# Substitutions in a minibinder against an S4 domain protein

The target is an S4 domain protein, and the sequence here may be just one domain of it. Its site combines a face of the N-terminal helix with a loop and short helix bearing prolines and aliphatic side chains, bordered by arginines.

Target sequence: MMAAWQEHIAENSKMDRIRLDKWLWAARFYKTRSLAVQEIGKGRVFVNDQAAKPSREVAAGDHITIRKEDPALQVRVVAVSGVRGPAPVARLLYEETPDSIAARERAAEMRRLAPEPALGIETGRPTKRDRRLIDQMRGKS

Starting design, a helical minibinder of 69 residues: SEEEVIRFVEDAMKNSSNLLIIYQMLHFIAENRLLSGDTAMRLLKEYMKQQGIKADFEDDDYEQFYKFQ

Computed backbone of the complex, before any changes:
């Protein structure tokens, strides 16, 4: 009872593997597929902790590490899709791993624990002399 | 017919809360010119509003539907 185009839609939704470069683009980790290929070639992308080629096929359950920023981002592939959608659609393709989340949170906490040289200024406004001293403690600016 | 495609999409949207499947369906429909890119994008936006999903659409997002025109 389905028209031919309805049957095509059902068949296309059964994809279980896709090229790494296309998946990264579809999931919006890179703005273009060419950029994804370049970054993989630079050794910035790993599949299940192994360096990968752009043509490496990925499937649901695979873990992908992206060393674009520090700390590296690690996600688990939740769905395979060759179409790039807006952010809410793209976010459905993956889930950040607990280890990746913990690493980001620890890095953010460590940045908060490294205060500026002006640490220790209490209530009230410092005097003009106090401001000069604080500025010099921040370095030669 | 275009009306038949729209009815199929609207029925799927009533029966599914799976945005990924709906998006893949609309992309396929636009890619194969079963609906215009404008119509496919409008249906997607209506579905997302219906589901309470907020999104800022970038130029790249529009290109996914209009390249096939």
């Amino acid at each position: 009872m389905m028209a031919a185009w309805q049957e095509h839609i059902a068949e296309n939704s059964k994809m279980d593997r896709i090229r790494l470069d296309k998946w990264l683009w579809a999931a919006r980790f890179y703005k273009t597929r060419s950029l994804a290929v370049q970054e993989i070639g630079k050794g910035r992308v790993f599949v299940n902790d192994q360096a990968a080629k752009p043509s490496r096929e990925v499937a649901a359950g695979d873990h992908i590490t992206i060393r674009k920023e520090d700390p590296a981002l690690q996600v688990r592939v939740v769905a395979v899709s060759g179409v790039r959608g807006p952010a809410p659609v793209a976010r459905l393709l993956y889930e950040e791993t607990p280890d990746s989340i913990a690493a980001r949170e620890r890095a953010a906490e460590m940045r908060r624990l490294a205060p500026e040289p002006a640490l220790g200024i209490e209530t009230g406004r410092p005097t003009k002399r106090d401001r000069r001293l604080i500025d010099q403690m921040r370095g030669k600016s | 017919s275009e009306e038949e495609v729209i009815r199929f999409v609207e029925d799927a949207m009533k029966n599914s809360s799976n945005l990924l499947i709906i998006y893949q369906m609309l992309h396929f429909i636009a890619e194969n010119r079963l609906l215009s890119g404008d119509t496919a994008m409008r249906l997607l936006k209506e579905y997302m509003k219906q589901q309470g999903i907020k999104a800022d659409f970038e130029d790249d997002d529009y290109e996914q539907f209009y390249k096939f025109q």

All structures and outcomes here are computed predictions, not laboratory measurements.

## The proline patch and its bordering arginines

The first variant is M48F, in binder helix 3, where the methionine rests against target P88. Predicted affinity is higher, and this becomes the running best. The phenylalanine reaches target P86 and V89 as well as P88, while binder F8 picks up target M2. A broad, rigid ring probably covers this nonpolar patch better than a flexible chain does.

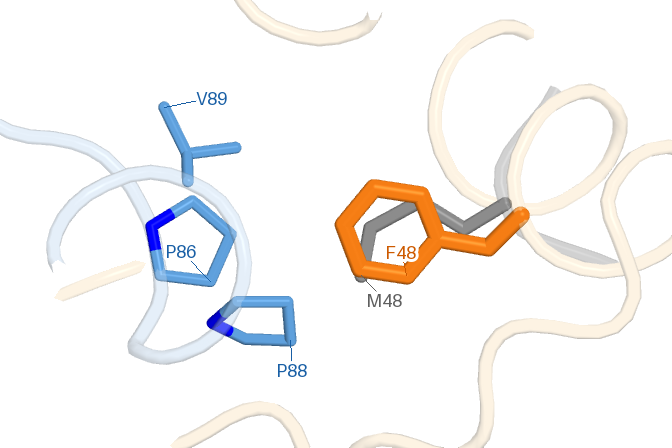
M48F beside target P86, P88 and V89, with the old side chain in gray, the new one in orange and target residues in blue. Here and below, any dashes link polar atoms that lie close in one sampled model; only those that persist from model to model count as bonds in the text.

E58D shortens a binder loop residue that forms a salt bridge with target R28. The substitution is predicted to be harmless but no improvement, so E58 stays. The aspartate makes the same bridge, suggesting that either length can bring a carboxylate to the arginine.

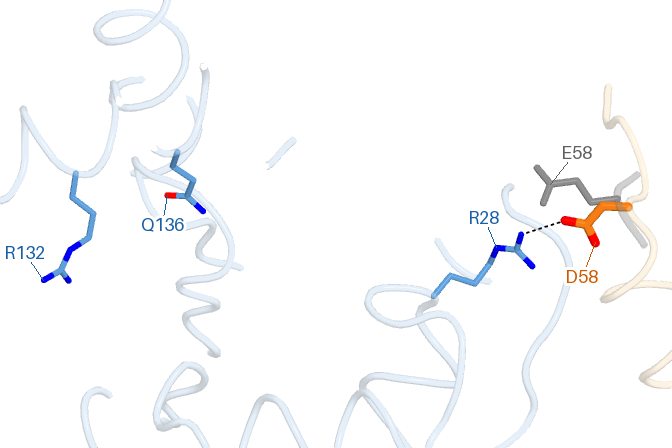
E58D with target R28, R132 and Q136.

In binder helix 4, D61T replaces an aspartate that pairs with target R28 and lies against target P86. Computed binding goes down sharply. The threonine still meets P86 but cannot form the salt bridge. Binder D59 takes up R28, while binder F8, Y23 and F48 lose their packing against target M2, R84 and P88, respectively. The charge at position 61 may help seat the whole binder in a way that a neighboring acid cannot.

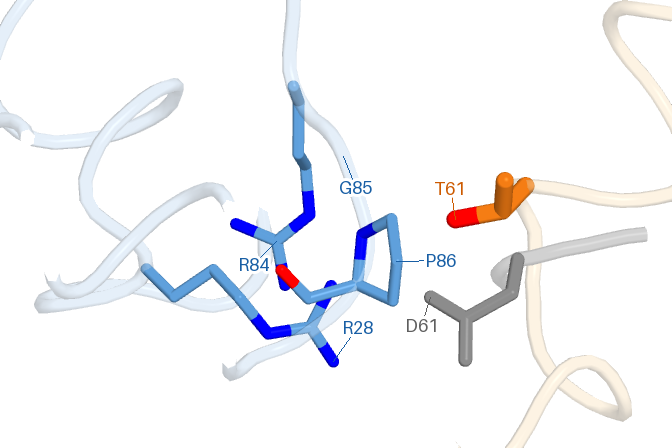
D61T with target R28, R84, G85 and P86.

Y23R changes a tyrosine in binder helix 2 that lies along target V83, R84, G85, P86 and V89 and hydrogen bonds to the R84 backbone. The calculation strongly disfavors it. The model cannot place this variant reliably, so its contacts are unknown. Plausibly, arginine is a poor replacement for a ring spread over the loop, and its charge is unwelcome near target R84.

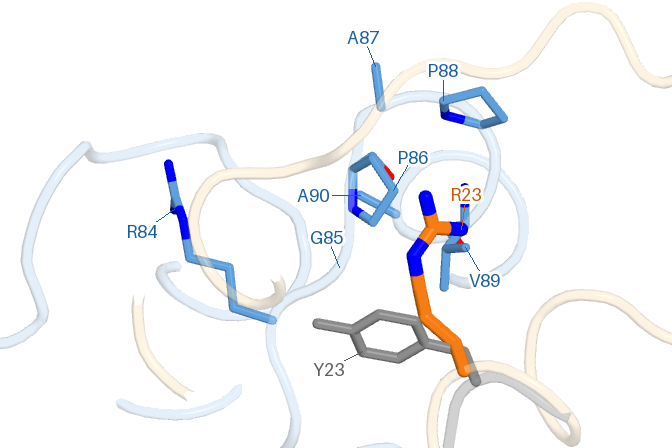
Y23R overlaid on the earlier design's pose, with the target stretch from R84 to A90.

Binder D60, in helix 4, bridges both target R28 and R84 in the running best. With D60W, the design is much less likely to bind, by the model. No dependable bound arrangement emerges. A bulky, neutral indole cannot make either salt bridge, which is a likely cause.

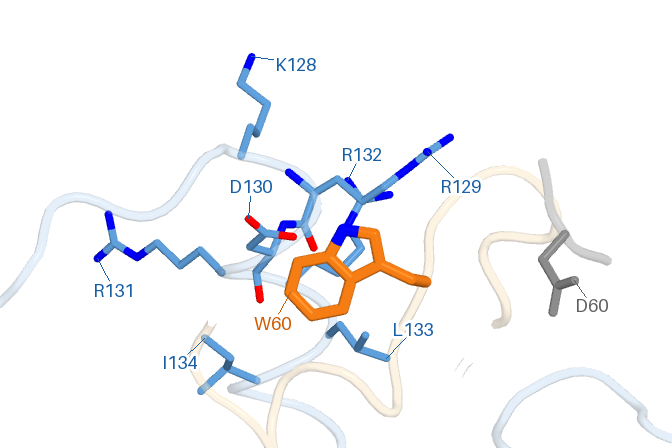
D60W superimposed on the earlier design's pose, with target residues K128 through I134.

## The N-terminal helix and the opposite side of the site

The next variant combines F8Y, Y23A and L34Y. Binder F8, in helix 1, touches target M2, W5 and Q6; Y23 covers the target loop; and L34, in a binder loop, grazes target M1. Predicted affinity is far lower. Y8 keeps its neighbors and adds a hydrogen bond to target Q6, Y34 has no lasting partner, and A23 retains only target V89. The binder shifts, with L19 and F48 giving up contacts on the proline patch as M41, L44 and F57 gain some. Removing the Y23 ring is the likeliest cause, though it is not tested alone here.

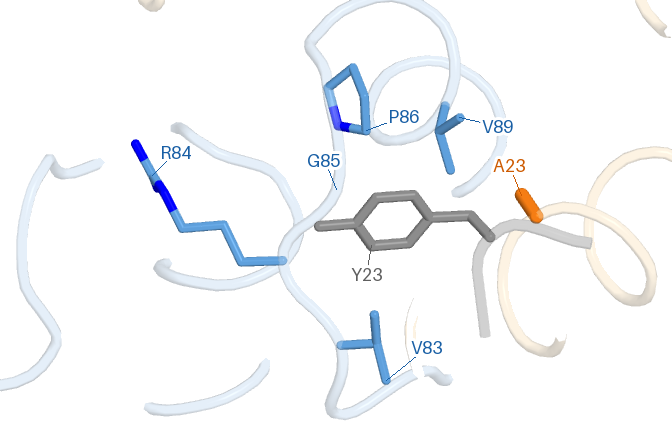
Y23A with target V83, R84, G85, P86 and V89.

I21F and F28A in binder helix 2 come together with L44M in helix 3. Beforehand, F28 sits against target W5, H8 and I9, while I21 and L44 only brush target S13 and P86, respectively. The combination is predicted to be very harmful. A28 keeps only target I9, neither F21 nor M44 holds a stable contact, and binder F8 loses target M2. Uncovering the target helix at binder position 28 could explain the drop, but the other substitutions may contribute.

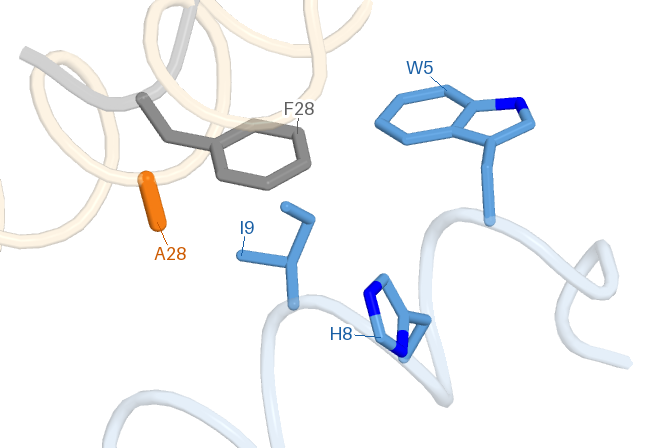
F28A facing target W5, H8 and I9.

Another variant carries I21L, I29F and K54E. In binder helix 2, I21 skims target S13 and I29 contacts target W5, while the loop residue K54 just reaches target P88. Computed binding goes up, and all three substitutions join M48F in the running best. L21 now lies against target W5 and I9, F29 stays on W5, and E54 remains marginal. Binder F28 also gains target A4. Better nonpolar packing around W5 seems the likely reason, although no single substitution can take the credit.

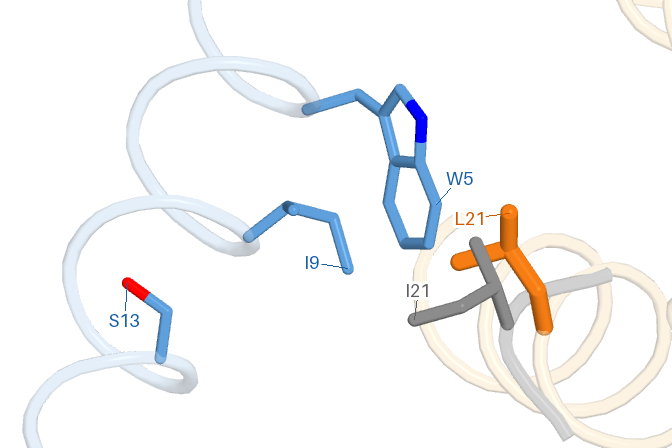
I21L near target W5, I9 and S13.

## Around the target loop

F48W, E58Y and Q64E are tried together. Binder F48 covers target P86, P88 and V89, E58 pairs with target R28, and Q64 in helix 4 leans on target R84. This variant is heavily disfavored by the calculation. W48 touches the same residues as F48, but Y58 finds no steady partner, E64 hardly reaches R84, and binder L44 comes off target P86. The lost salt bridge, crowding by the larger indole, or both could be responsible. Placing an acid near an arginine does not produce a new bridge here.

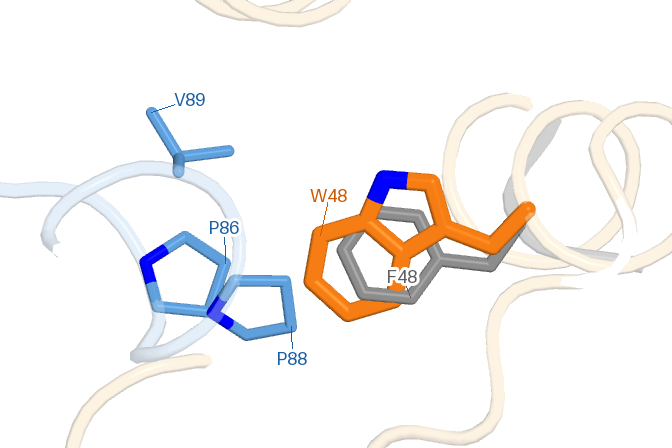
F48W over target P86, P88 and V89.

Next come Y23Q, A55L and E58R, replacing the binder's tyrosine on the target loop, a loop alanine against target P88, and the glutamate paired with target R28. Computed binding falls steeply. Q23 touches only target V83, L55 meets P86 instead of P88, and R58 makes no persistent contact. Among other changes, binder Q24 loses its hydrogen bond to target S81 and binder Q64 gains one to the target R84 backbone. Losing the ring and reversing a charge beside R28 are both plausible causes.

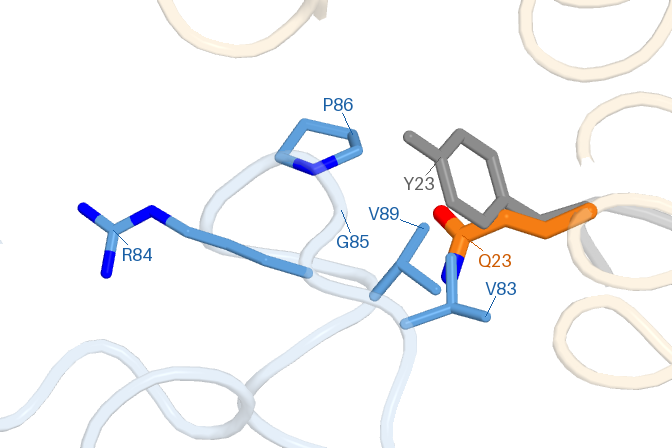
Y23Q alongside target V83 through P86 and V89.

F57Y adds a hydroxyl to a binder loop phenylalanine that rests on target P86. Predicted affinity is much lower. The tyrosine has no stable hold on the target, binder L44 leaves P86, and binder Y23 loses both its packing and its backbone hydrogen bond with target R84. New salt bridges, from binder D59 to target R28 and binder D61 to target R84, do not compensate. The hydroxyl may fit poorly in this nonpolar cluster and displace its neighbors.

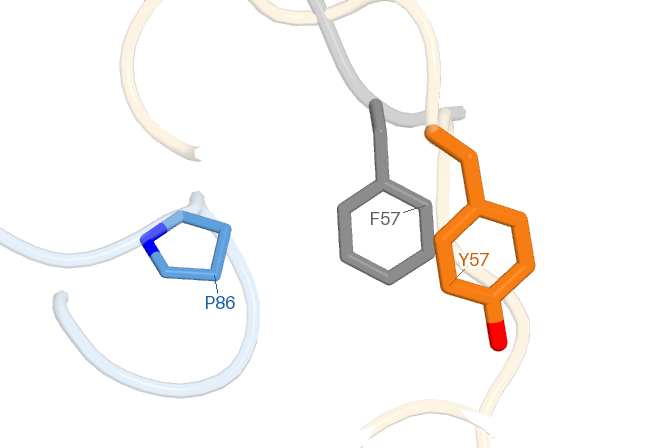
F57Y with target P86.

## Binder helix 2 and the neighboring contacts

Q24T replaces the helix 2 glutamine that hydrogen bonds to target S81. Computed binding is essentially unchanged, and the running best keeps Q24. The threonine gives up that bond and settles against target W5, so one contact may offset the other.

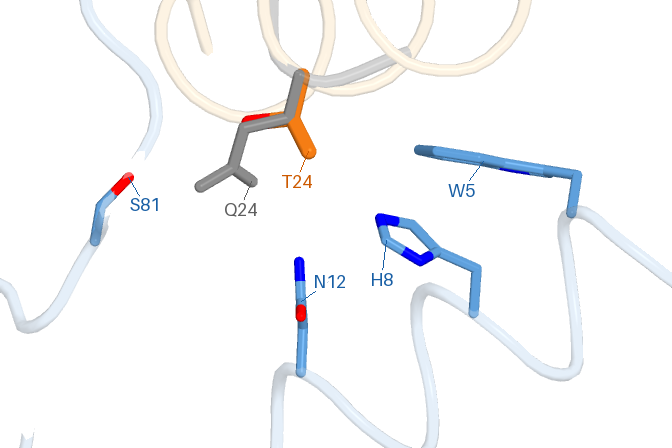
Q24T with target W5, H8, N12 and S81.

F28Y alters the binder ring lying across target A4, W5 and H8. The calculation has no clear preference, and F28 is retained. The tyrosine keeps W5 and H8 but not A4. Unlike position 57, this position appears to tolerate a hydroxyl, perhaps because the ring can stay against the target.

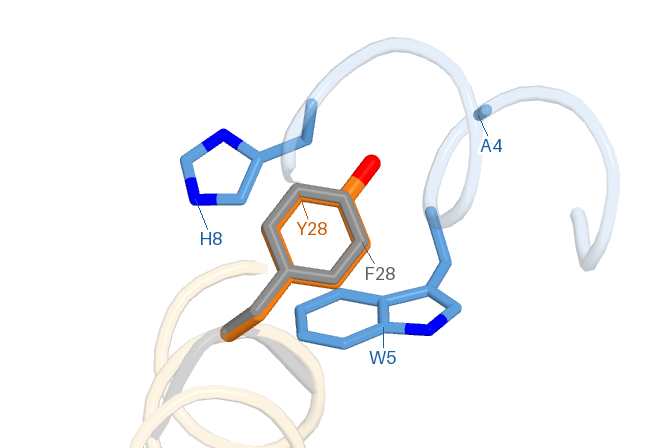
F28Y beside target A4, W5 and H8.

E58D is tried again on the present running best, where the binder glutamate still pairs with target R28. Predicted affinity holds level, and the substitution is not carried forward. The bridge again survives, consistent with side-chain length mattering little between these two acids.

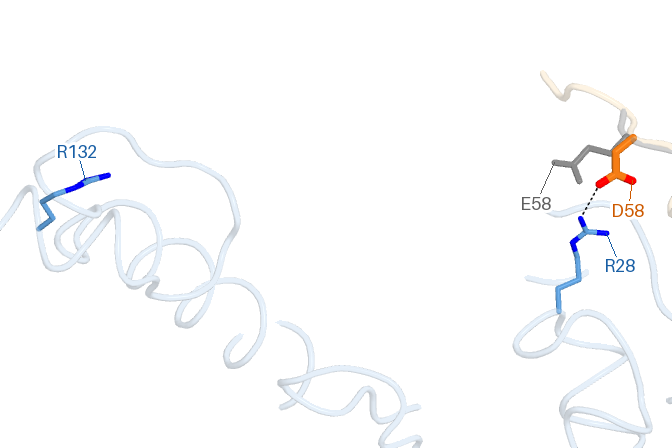
E58D with target R28 and R132.

F29I and F48M restore starting residues, and F57L accompanies them. Binder F29 contacts target W5, F48 spans the proline patch, and F57 sits on target P86. By the model, this variant is far less likely to bind. I29 and L57 keep their partners, but M48 only grazes target P88, and binder L44 loses P86. Thinner coverage of the patch agrees with the earlier M48F result, though the other two rings may matter too.

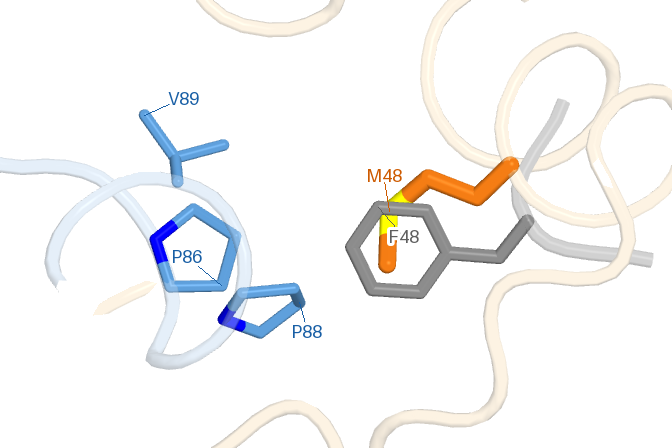
F48M next to target P86, P88 and V89.

L20E, Y23R and E54Q change a binder leucine against target L93, the tyrosine along the target loop, and a glutamate at the edge of target P88. The set is predicted to be severely harmful. The model gives no trustworthy placement from which to read contacts. Y23R alone had a similar effect and may be sufficient, while a carboxylate facing L93 could add to the cost.

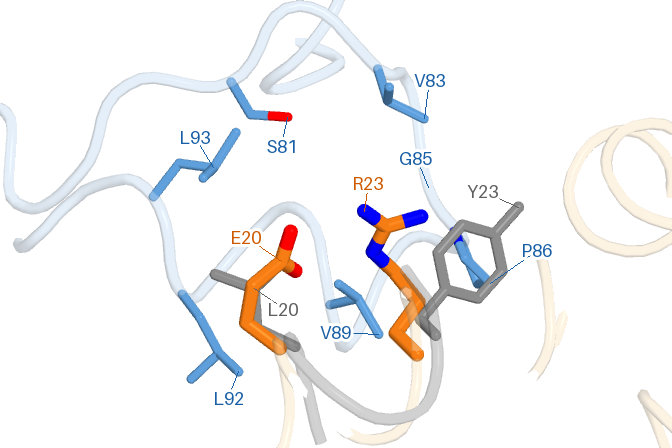
Y23R and L20E with target V83, P86, V89, L92 and L93.

H27F exchanges a helix 2 histidine that lies against target V83 for phenylalanine. Predicted affinity is lower, so H27 stays. The new ring also touches V83, and the contacts do not explain the difference.

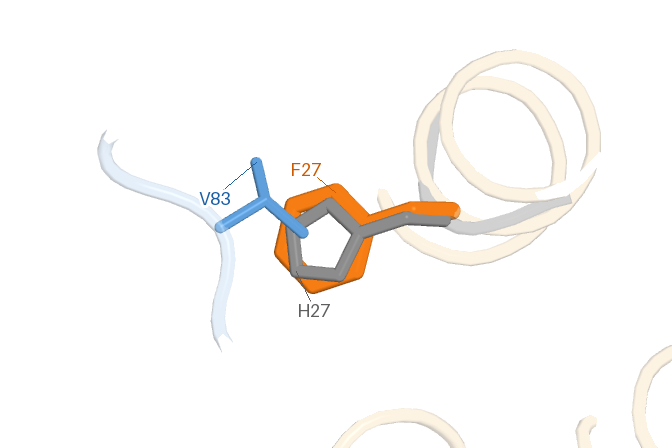
H27F with target V83.

## The whole interface

The overall best design carries I21L, I29F, M48F and K54E. Its predicted affinity is far higher than that of the starting design, and its interface is modelled with confidence.

Final sequence: SEEEVIRFVEDAMKNSSNLLLIYQMLHFFAENRLLSGDTAMRLLKEYFKQQGIEADFEDDDYEQFYKFQ

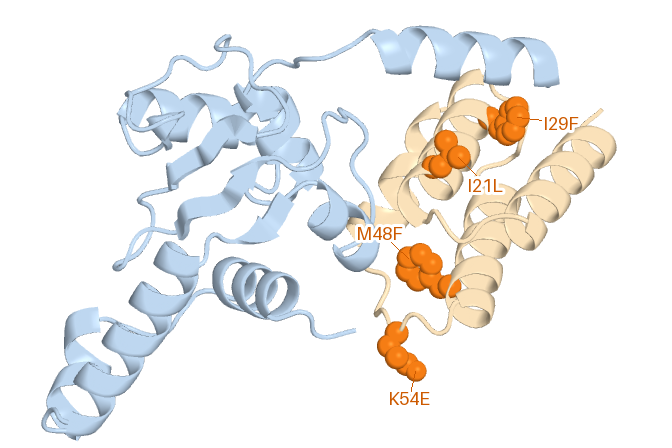
The final complex, with the target in pale blue, the binder in pale orange and the side chains that differ from the start as orange spheres.

On the target loop and proline patch, the predictions favor aromatic rings at binder positions 23, 48 and 57. Tyrosine at 23 supplies broad packing and a hydrogen bond to the target R84 backbone, and every variant lacking it is strongly disfavored. Phenylalanine is preferred over methionine at 48 and over tyrosine at 57. Binder L19 and L20 extend the nonpolar surface to target L92 and L93.

Around target W5, the calculation favors a hydrophobic group of binder residues, L21, F28 and F29, although their separate contributions are unresolved. Tyrosine is tolerated at binder position 28 and threonine at 24. Facing target R28 and R84, the favored side chains are acidic: binder D60 and D61, with either glutamate or aspartate at 58.

The predictions argue against removing the binder's Y23 ring, neutralizing position 60 or 61, adding a hydroxyl at 57, or replacing H27 with phenylalanine. Alanine at 28, tryptophan at 48 and loss of the acid at 58 also warrant caution, though each appears only in disfavored combinations.